# A minibinder against a CoxG family protein

The surface we are looking at belongs to a CoxG family protein from Bradyrhizobium. It brings together strands, loops and a helical stretch, with leucines, valines and a proline lying among lysines and arginines. A 65-residue helical minibinder covers it.

Here is the target: MDLTGSYTIPAKQSAVWAALNDSNILRECIPGCETLSMLSETEFAATILAKIGPLKARFTGRVELSEIDPNNGYRIQGEGSGGVAGFAKGGARVHLRDAGDSTVLTYEIEAQIGGKLAQLGSRLIVGVVKNMAEKFFTTLVSKVSQSPCCG

And here is the starting binder: GVTREEFRRIFRRFYRASVRSGNKEAREIAENMAENLDEYWKKLDEEDKEAIYRFMKSIAEELEQ

Co-folded model of the target and the binder:
């Protein structure tokens, strides 16, 4: 499934970029994030408890950053295992553009859910991914819009 | 469609299988769902009820192997 979107963030591009690379902010932005650890400058390990309707499934996996253009964007690729329930694979491209006193963030997400979780159907799965993306970016906007003095 | 009693029965089978197999991921799913099973039943539409029924049945069958 593919999901795209954009946000106009009332912050400088460097502040948005810094937030996108701050593991403490990212942990707060990812719904259900239980752990987020840097394995290297470009690789993270994460455990996320995802809510899928009445189900909560814990995914453990790795995410790698590539095509890093400082202040301007990067590509994210990753996969996670939910054990007997299944797995998730996907990627995203994030791009930032200077808009004067604000920054335009655009994203493109590709995700695949496999195993027994795929039996839940595309409608439910797309809804979960969309909700997680919306929560991530609205939280990011909130953090960046308030960060000049307190972080 | 799936009746409430069929849904509860497959959930109990799923839960039992998760415990007997020692599968932590399945047990966590079952335990989290058990807290509000009847409330979720009321909120789900028929397609979601059927999808979740099949999901639980499929996992239970695998764990019972």
């Amino acid at each position: 499934m593919d999901l795209t979107g954009s946000y106009t963030i009332p912050a400088k591009q460097s502040a948005v970029w810094a937030a996108l690379n701050d593991s403490n902010i990212l942990r707060e932005c990812i719904p259900g994030c239980e752990t987020l650890s840097m394995l290297s400058e470009t690789e993270f390990a994460a455990t996320i408890l995802a809510k899928i309707g009445p189900l909560k499934a814990r995914f453990t996996g790795r995410v790698e950053l590539s095509e890093i253009d400082p202040n301007n964007g990067y590509r994210i690729q990753g996969e996670g295992s939910g054990g007997v329930a299944g797995f998730a694979k996907g990627g995203a491209r994030v791009h930032l553009r200077d808009a004067g006193d604000s920054t335009v963030l655009t994203y493109e997400i590709e995700a695949q859910i496999g195993g027994k979780l795929a039996q839940l159907g595309s409608r439910l799965i797309v809804g979960v991914v969309k909700n997680m993306a919306e929560k991530f970016f609205t939280t990011l906007v909130s953090k960046v819009s308030q960060s000049p003095c307190c972080g | 469609g799936v009746t409430r009693e069929e849904f509860r029965r497959i959930f109990r089978r799923f839960y039992r299988a998760s415990v007997r197999s020692g599968n932590k991921e399945a047990r966590e799913i079952a335990e989290n769902m058990a807290e509000n099973l009847d409330e979720y039943w009321k909120k789900l539409d028929e397609e979601d009820k059927e999808a979740i029924y099949r999901f639980m049945k499929s996992i239970a069958e695998e764990l019972e192997q």

All the structures and effects we discuss come from computer prediction, with nothing measured at the bench. Each mutant is compared with the parent sequence, meaning the best design up to that point.

## Helix 4 and the target's helical stretch

We begin with Phe55Ala, a mutant predicted to bind far more weakly than the parent sequence. The binder's Phe55, on helix 4, nestles among the target's Leu55, Ala85, Lys116, Leu117 and Leu120. With alanine there, the model cannot place the binder reliably. The likely reason is that a methyl group leaves this largely nonpolar pocket unfilled.

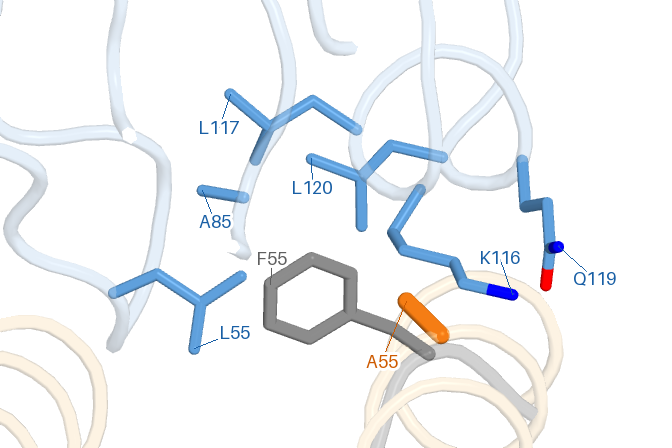
Phe55Ala beside the target's Leu55, Ala85, Lys116, Leu117 and Leu120, with the old side chain in gray, the new one in orange and target residues in blue. In every panel, a dashed line is a polar contact in that particular model; the description keeps to bonds found in a majority of the models.

After Ala51Gly, one turn back along the helix, the predicted affinity is higher. The alanine rests against the target's Leu120, whereas glycine only grazes Gln119 and Leu120. Elsewhere, the binder's Glu25 gains a hydrogen bond to the backbone of target Val84 and its Tyr40 meets target Gly53, while its Ile29 leaves target Ala57. Perhaps removing the methyl lets the helix settle more comfortably. This mutant becomes the parent sequence.

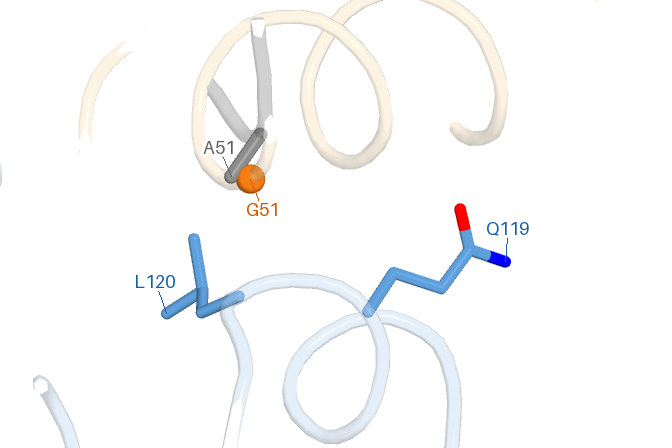
Ala51Gly with the target's Gln119 and Leu120.

## Around the target's Gly53–Pro54 loop

For Asn32Lys + Leu44Tyr, we'd expect weaker binding than the parent's. On binder helix 2, Lys32 lies against the target's Lys56 just as the asparagine does, which may bring like charges together. In a binder loop, Tyr44 keeps the leucine's contact with target Pro54 and adds Gly53, but the binder's Tyr40 loses Gly53. We cannot tell which mutation is responsible, and we keep neither.

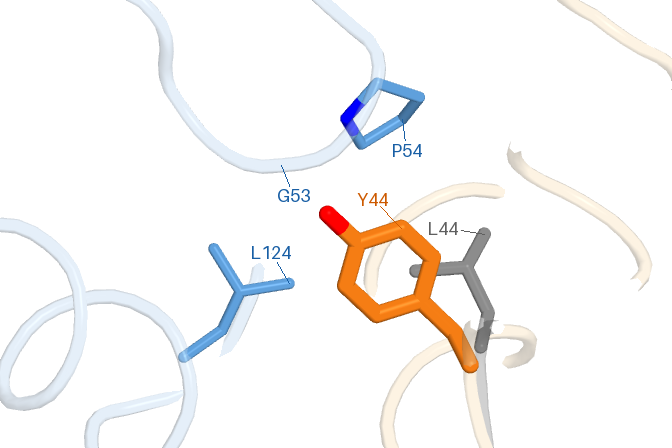
Leu44Tyr with the target's Gly53, Pro54 and Leu124.

## Back along helix 4

Asp48Glu brings essentially no change in predicted binding. The aspartate forms a salt bridge with the target's Arg123 and touches Leu124, while the longer glutamate keeps only Leu124. That suggests this particular salt bridge is worth little, as is often true of charge pairs that compete with water. The parent sequence stays.

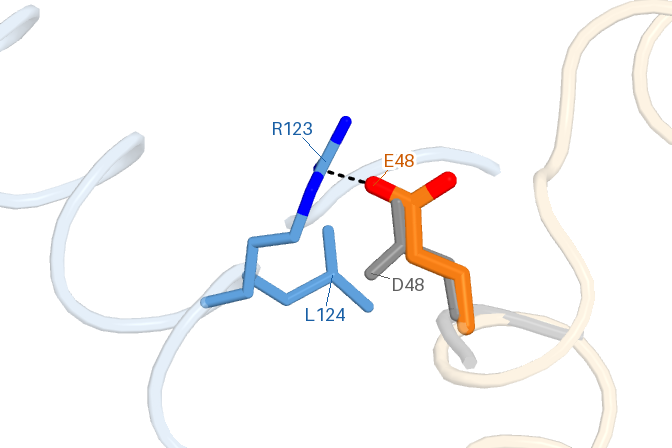
Asp48Glu with the target's Arg123 and Leu124.

With Phe55Tyr, binding is expected to stay about level with the parent's. The ring has the same neighbours in the target pocket, and its new hydroxyl forms a hydrogen bond with the backbone of target Ala85. The binder's Ile29 also regains target Ala57, but its Glu25 loses the bond to target Val84. Taken with the alanine mutant, this suggests that the ring is what matters. We stay with phenylalanine.

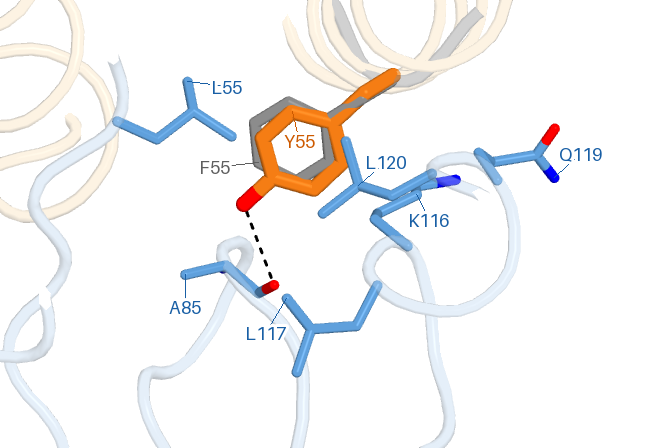
Phe55Tyr with the target's Leu55, Ala85, Lys116, Leu117 and Leu120.

## Helix 2 and the target's strand

The Met33Leu mutant is predicted to bind more strongly than the parent sequence. The methionine, on helix 2, touches the target's Pro54, and leucine reaches both Pro54 and Leu55. The binder's Asn36 also picks up a hydrogen bond to the Pro54 backbone. A branched, less flexible side chain plausibly fits this nonpolar patch more snugly. We carry Leu33 forward.

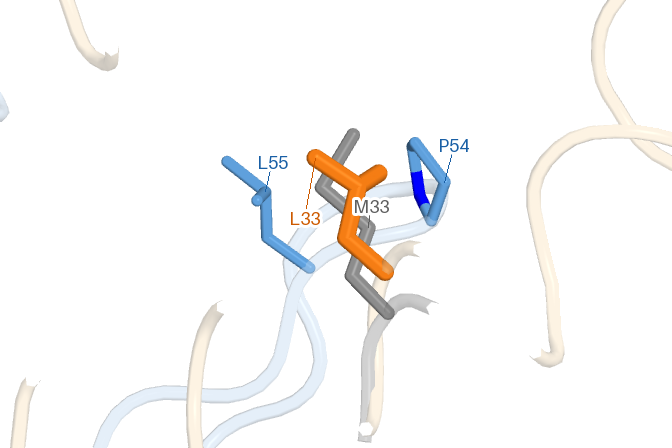
Met33Leu with the target's Pro54 and Leu55.

## Beside the target's Lys116, Gln119 and Arg123

After Ser58Ala, the computed affinity is about the same. The serine, on helix 4, lies against the target's Lys116 and forms a hydrogen bond with Gln119. Alanine keeps the Lys116 contact but has no hydroxyl to offer, so that bond appears dispensable. The parent sequence retains its serine.

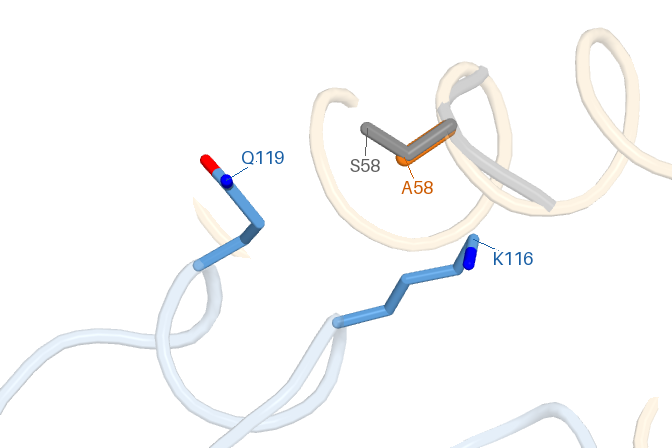
Ser58Ala with the target's Lys116 and Gln119.

For Asp45Thr, we'd expect stronger binding than the parent's. This binder loop residue trades a salt bridge with the target's Arg123 for a simple contact with the same arginine. The contacts alone don't explain the gain, though once again a charge pair with Arg123 looks expendable. Thr45 joins the parent sequence.

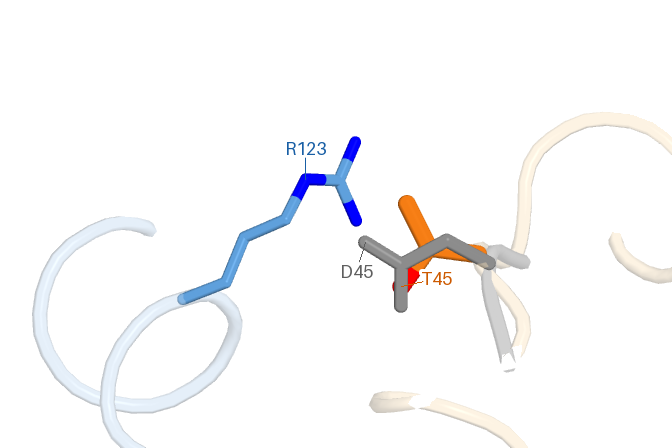
Asp45Thr with the target's Arg123.

## Between the target's loop and helix

For Tyr40Lys + Asp48Trp, the predicted change in binding is an increase. Tyr40, on binder helix 3, forms a hydrogen bond with the target's Lys51 and lies along Lys51, Gly53 and Pro54, whereas the lysine replacing it scarcely reaches Pro54. At binder position 48, tryptophan gives up the salt bridge to Arg123 and spreads across the target's Ile52, Gly53, Pro54, Leu120, Leu124 and Val128.

The neighbours adjust as well. The binder's Glu47 now pairs with target Arg123, its Asn23 meets Val84 and its Ile29 meets Ala57, while its Asn36 and Thr45 lose their hold on Pro54 and Arg123, respectively. Burying a large ring in this nonpolar groove is an attractive explanation, but neither mutation is tested alone, so the credit belongs to the pair. Both go forward.

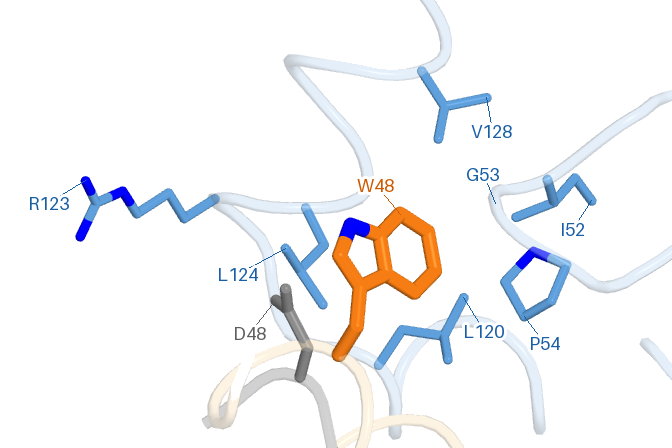
Asp48Trp with the target's Ile52, Gly53, Pro54, Leu120, Arg123, Leu124 and Val128.

## The inner face of helix 4

Once we make Gly51His, binding is expected to decrease. Where glycine hardly meets the target, histidine touches Leu120 and Leu124 and forms hydrogen bonds with the backbone of Gln119 and Leu120. The binder's Arg54, however, loses its own bonds to that same backbone, and its Ser58 swaps close packing with Gln119 for a hydrogen bond. Since glycine outranks both alanine and histidine, this spot probably wants clearance. Gly51 stays.

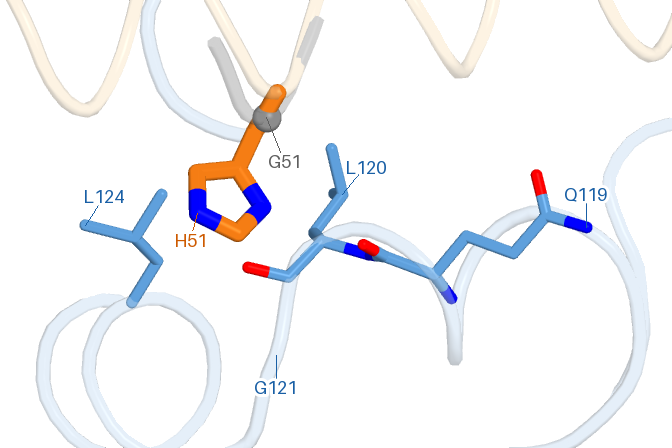
Gly51His with the target's Gln119, Leu120, Gly121 and Leu124.

The Ile59Glu mutant is predicted to bind more weakly than the parent sequence. Both side chains sit against the target's Val84 and Lys116, and the binder's Ile52 gains a contact with target Leu120. You might imagine glutamate pairing with the lysine, but no salt bridge appears. We are probably paying to put a charge beside a valine, and we keep isoleucine.

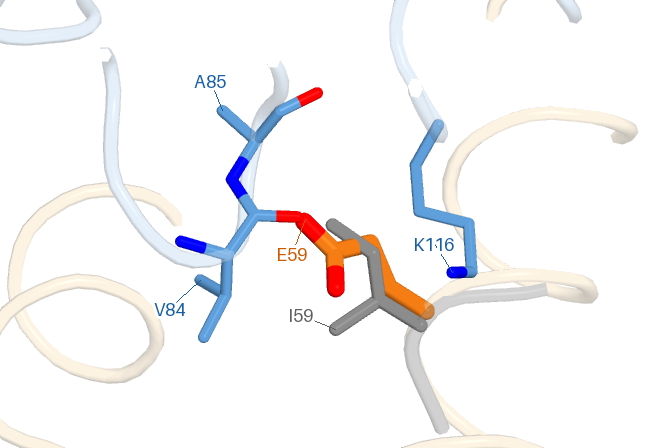
Ile59Glu with the target's Val84, Ala85 and Lys116.

After Ile52Asp, the predicted affinity is far lower. The binder's Ile52 leans on the target's Pro54 and Leu55, and with aspartate there is no trustworthy model of the complex. A short, charged side chain would be costly to bury against these nonpolar residues, and it might also unsettle the binder's own fold. The mutation is dropped.

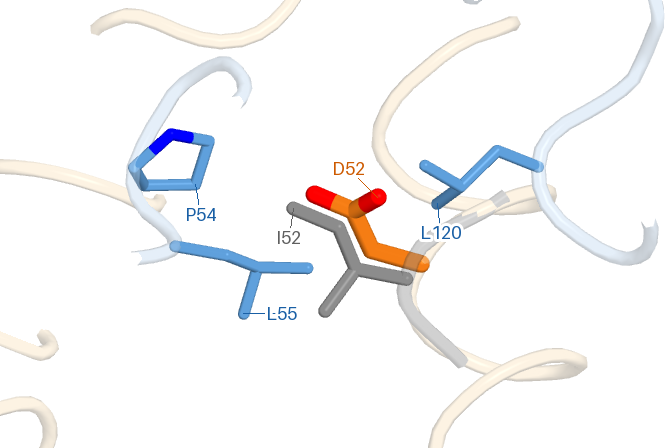
Ile52Asp, laid onto the parent's pose, with the target's Pro54, Leu55 and Leu120.

## Around the target's Val84

For Ala26Phe, on helix 2, we'd expect weaker binding than the parent's. Alanine just brushes the target's Val84, and phenylalanine makes full contact. Yet the binder's Asn23, Ile29 and Phe55 come away from the target's Val84, Ala57 and Ala85, respectively, although its Ile52 gains target Leu120. The ring seems to act as a wedge, so alanine remains.

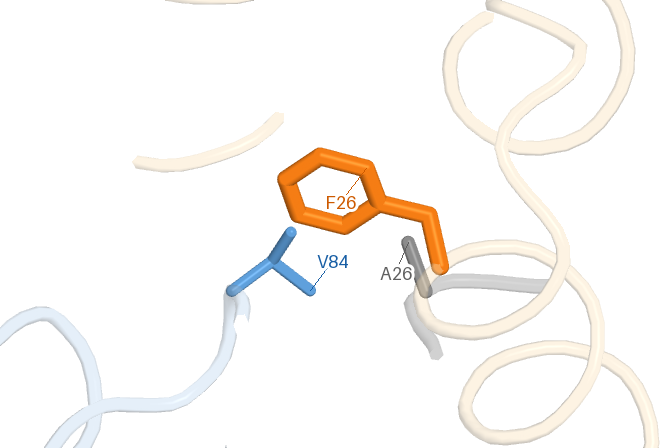
Ala26Phe with the target's Val84.

Glu62Met, near the end of helix 4, leaves predicted binding roughly unchanged. The glutamate lies along the target's Lys116 and forms a salt bridge with it. Methionine keeps the contact without the charge and also reaches target Val84, which the binder's Asn23 lets go. These exchanges may simply cancel, and the parent sequence keeps Glu62.

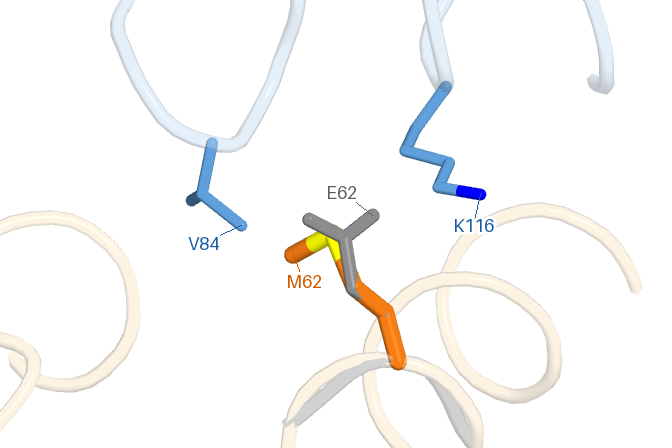
Glu62Met with the target's Val84 and Lys116.

With Ile29Trp, binding is expected to fall far below the parent's. The isoleucine, on helix 2, meets Ala57 on the target's strand, whereas tryptophan touches Ala85 instead. The binder's Asn23 loses target Val84, and its Asn32 loses target Lys56. The indole is probably too large for the space and disturbs the way helix 2 lies on the target. We retain Ile29.

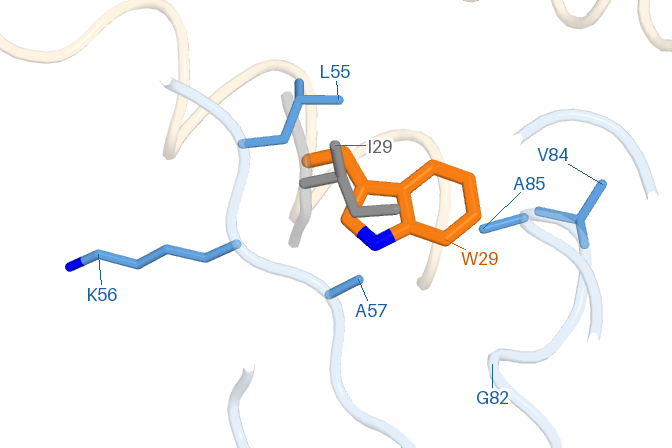
Ile29Trp with the target's Leu55, Lys56, Ala57, Gly82, Val84 and Ala85.

The Ala26Leu + Leu44Val mutant is expected to bind more weakly than the parent sequence. Leu26 reaches the target's Val84 and Ala85, and the binder's Ile59 loses Val84. In the binder loop, Val44 still touches target Pro54, as the leucine does. Crowding at position 26 would fit what we see with phenylalanine, but the shorter side chain at 44 could also contribute. Neither mutation is kept.

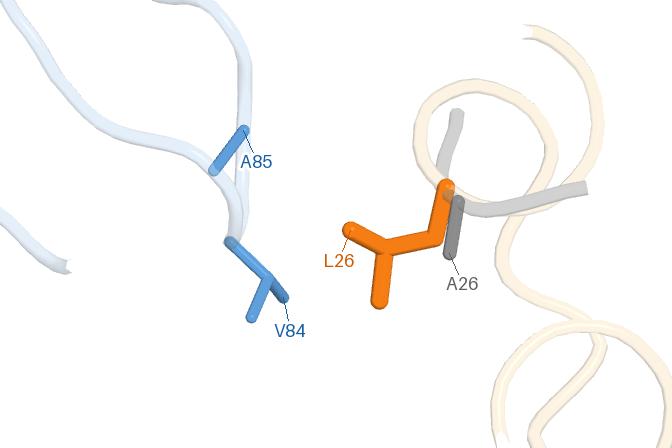
Ala26Leu with the target's Val84 and Ala85.

## What this surface asks of a binder

The best design overall carries Met33Leu + Tyr40Lys + Asp45Thr + Asp48Trp + Ala51Gly. It is predicted to bind far more strongly than the starting binder, and its interface is modelled with confidence.

Here is its sequence: GVTREEFRRIFRRFYRASVRSGNKEAREIAENLAENLDEKWKKLTEEWKEGIYRFMKSIAEELEQ

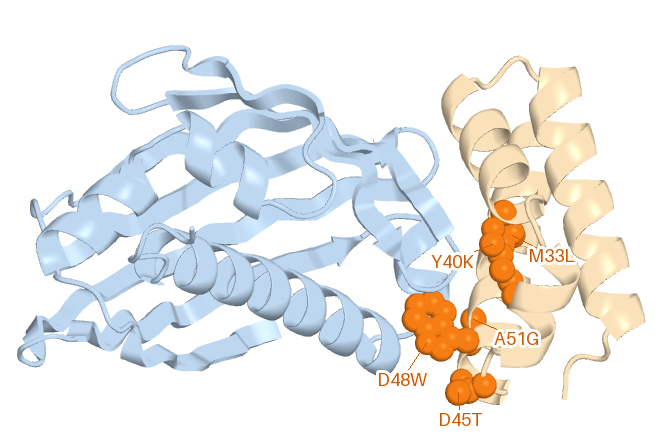
The whole final complex, with the target in pale blue, the binder in pale orange and the side chains that differ from the start as orange spheres.

The predictions favor a nonpolar centre. At binder position 55, that means an aromatic ring, phenylalanine or tyrosine, in the pocket by the target's Leu55, Ala85 and Leu117. They favor the binder's Leu33 and Ile52 against the target's Pro54 and Leu55, and its Ile59 beside target Val84. Tryptophan at binder position 48, spanning the target's loop and helix, is favored in combination with Lys40.

They also favor leaving room: glycine at binder position 51, alanine at 26 and the moderately sized isoleucine at 29. The polar rim looks more forgiving, with threonine preferred to aspartate at 45 and little difference from removing the hydroxyl at 58 or the charge at 62.

What the predictions tell us to avoid is stripping the ring from position 55, putting acids at 52 or 59, and forcing bulky side chains into 26, 29 or 51, where a new contact comes at the expense of those its neighbours already make.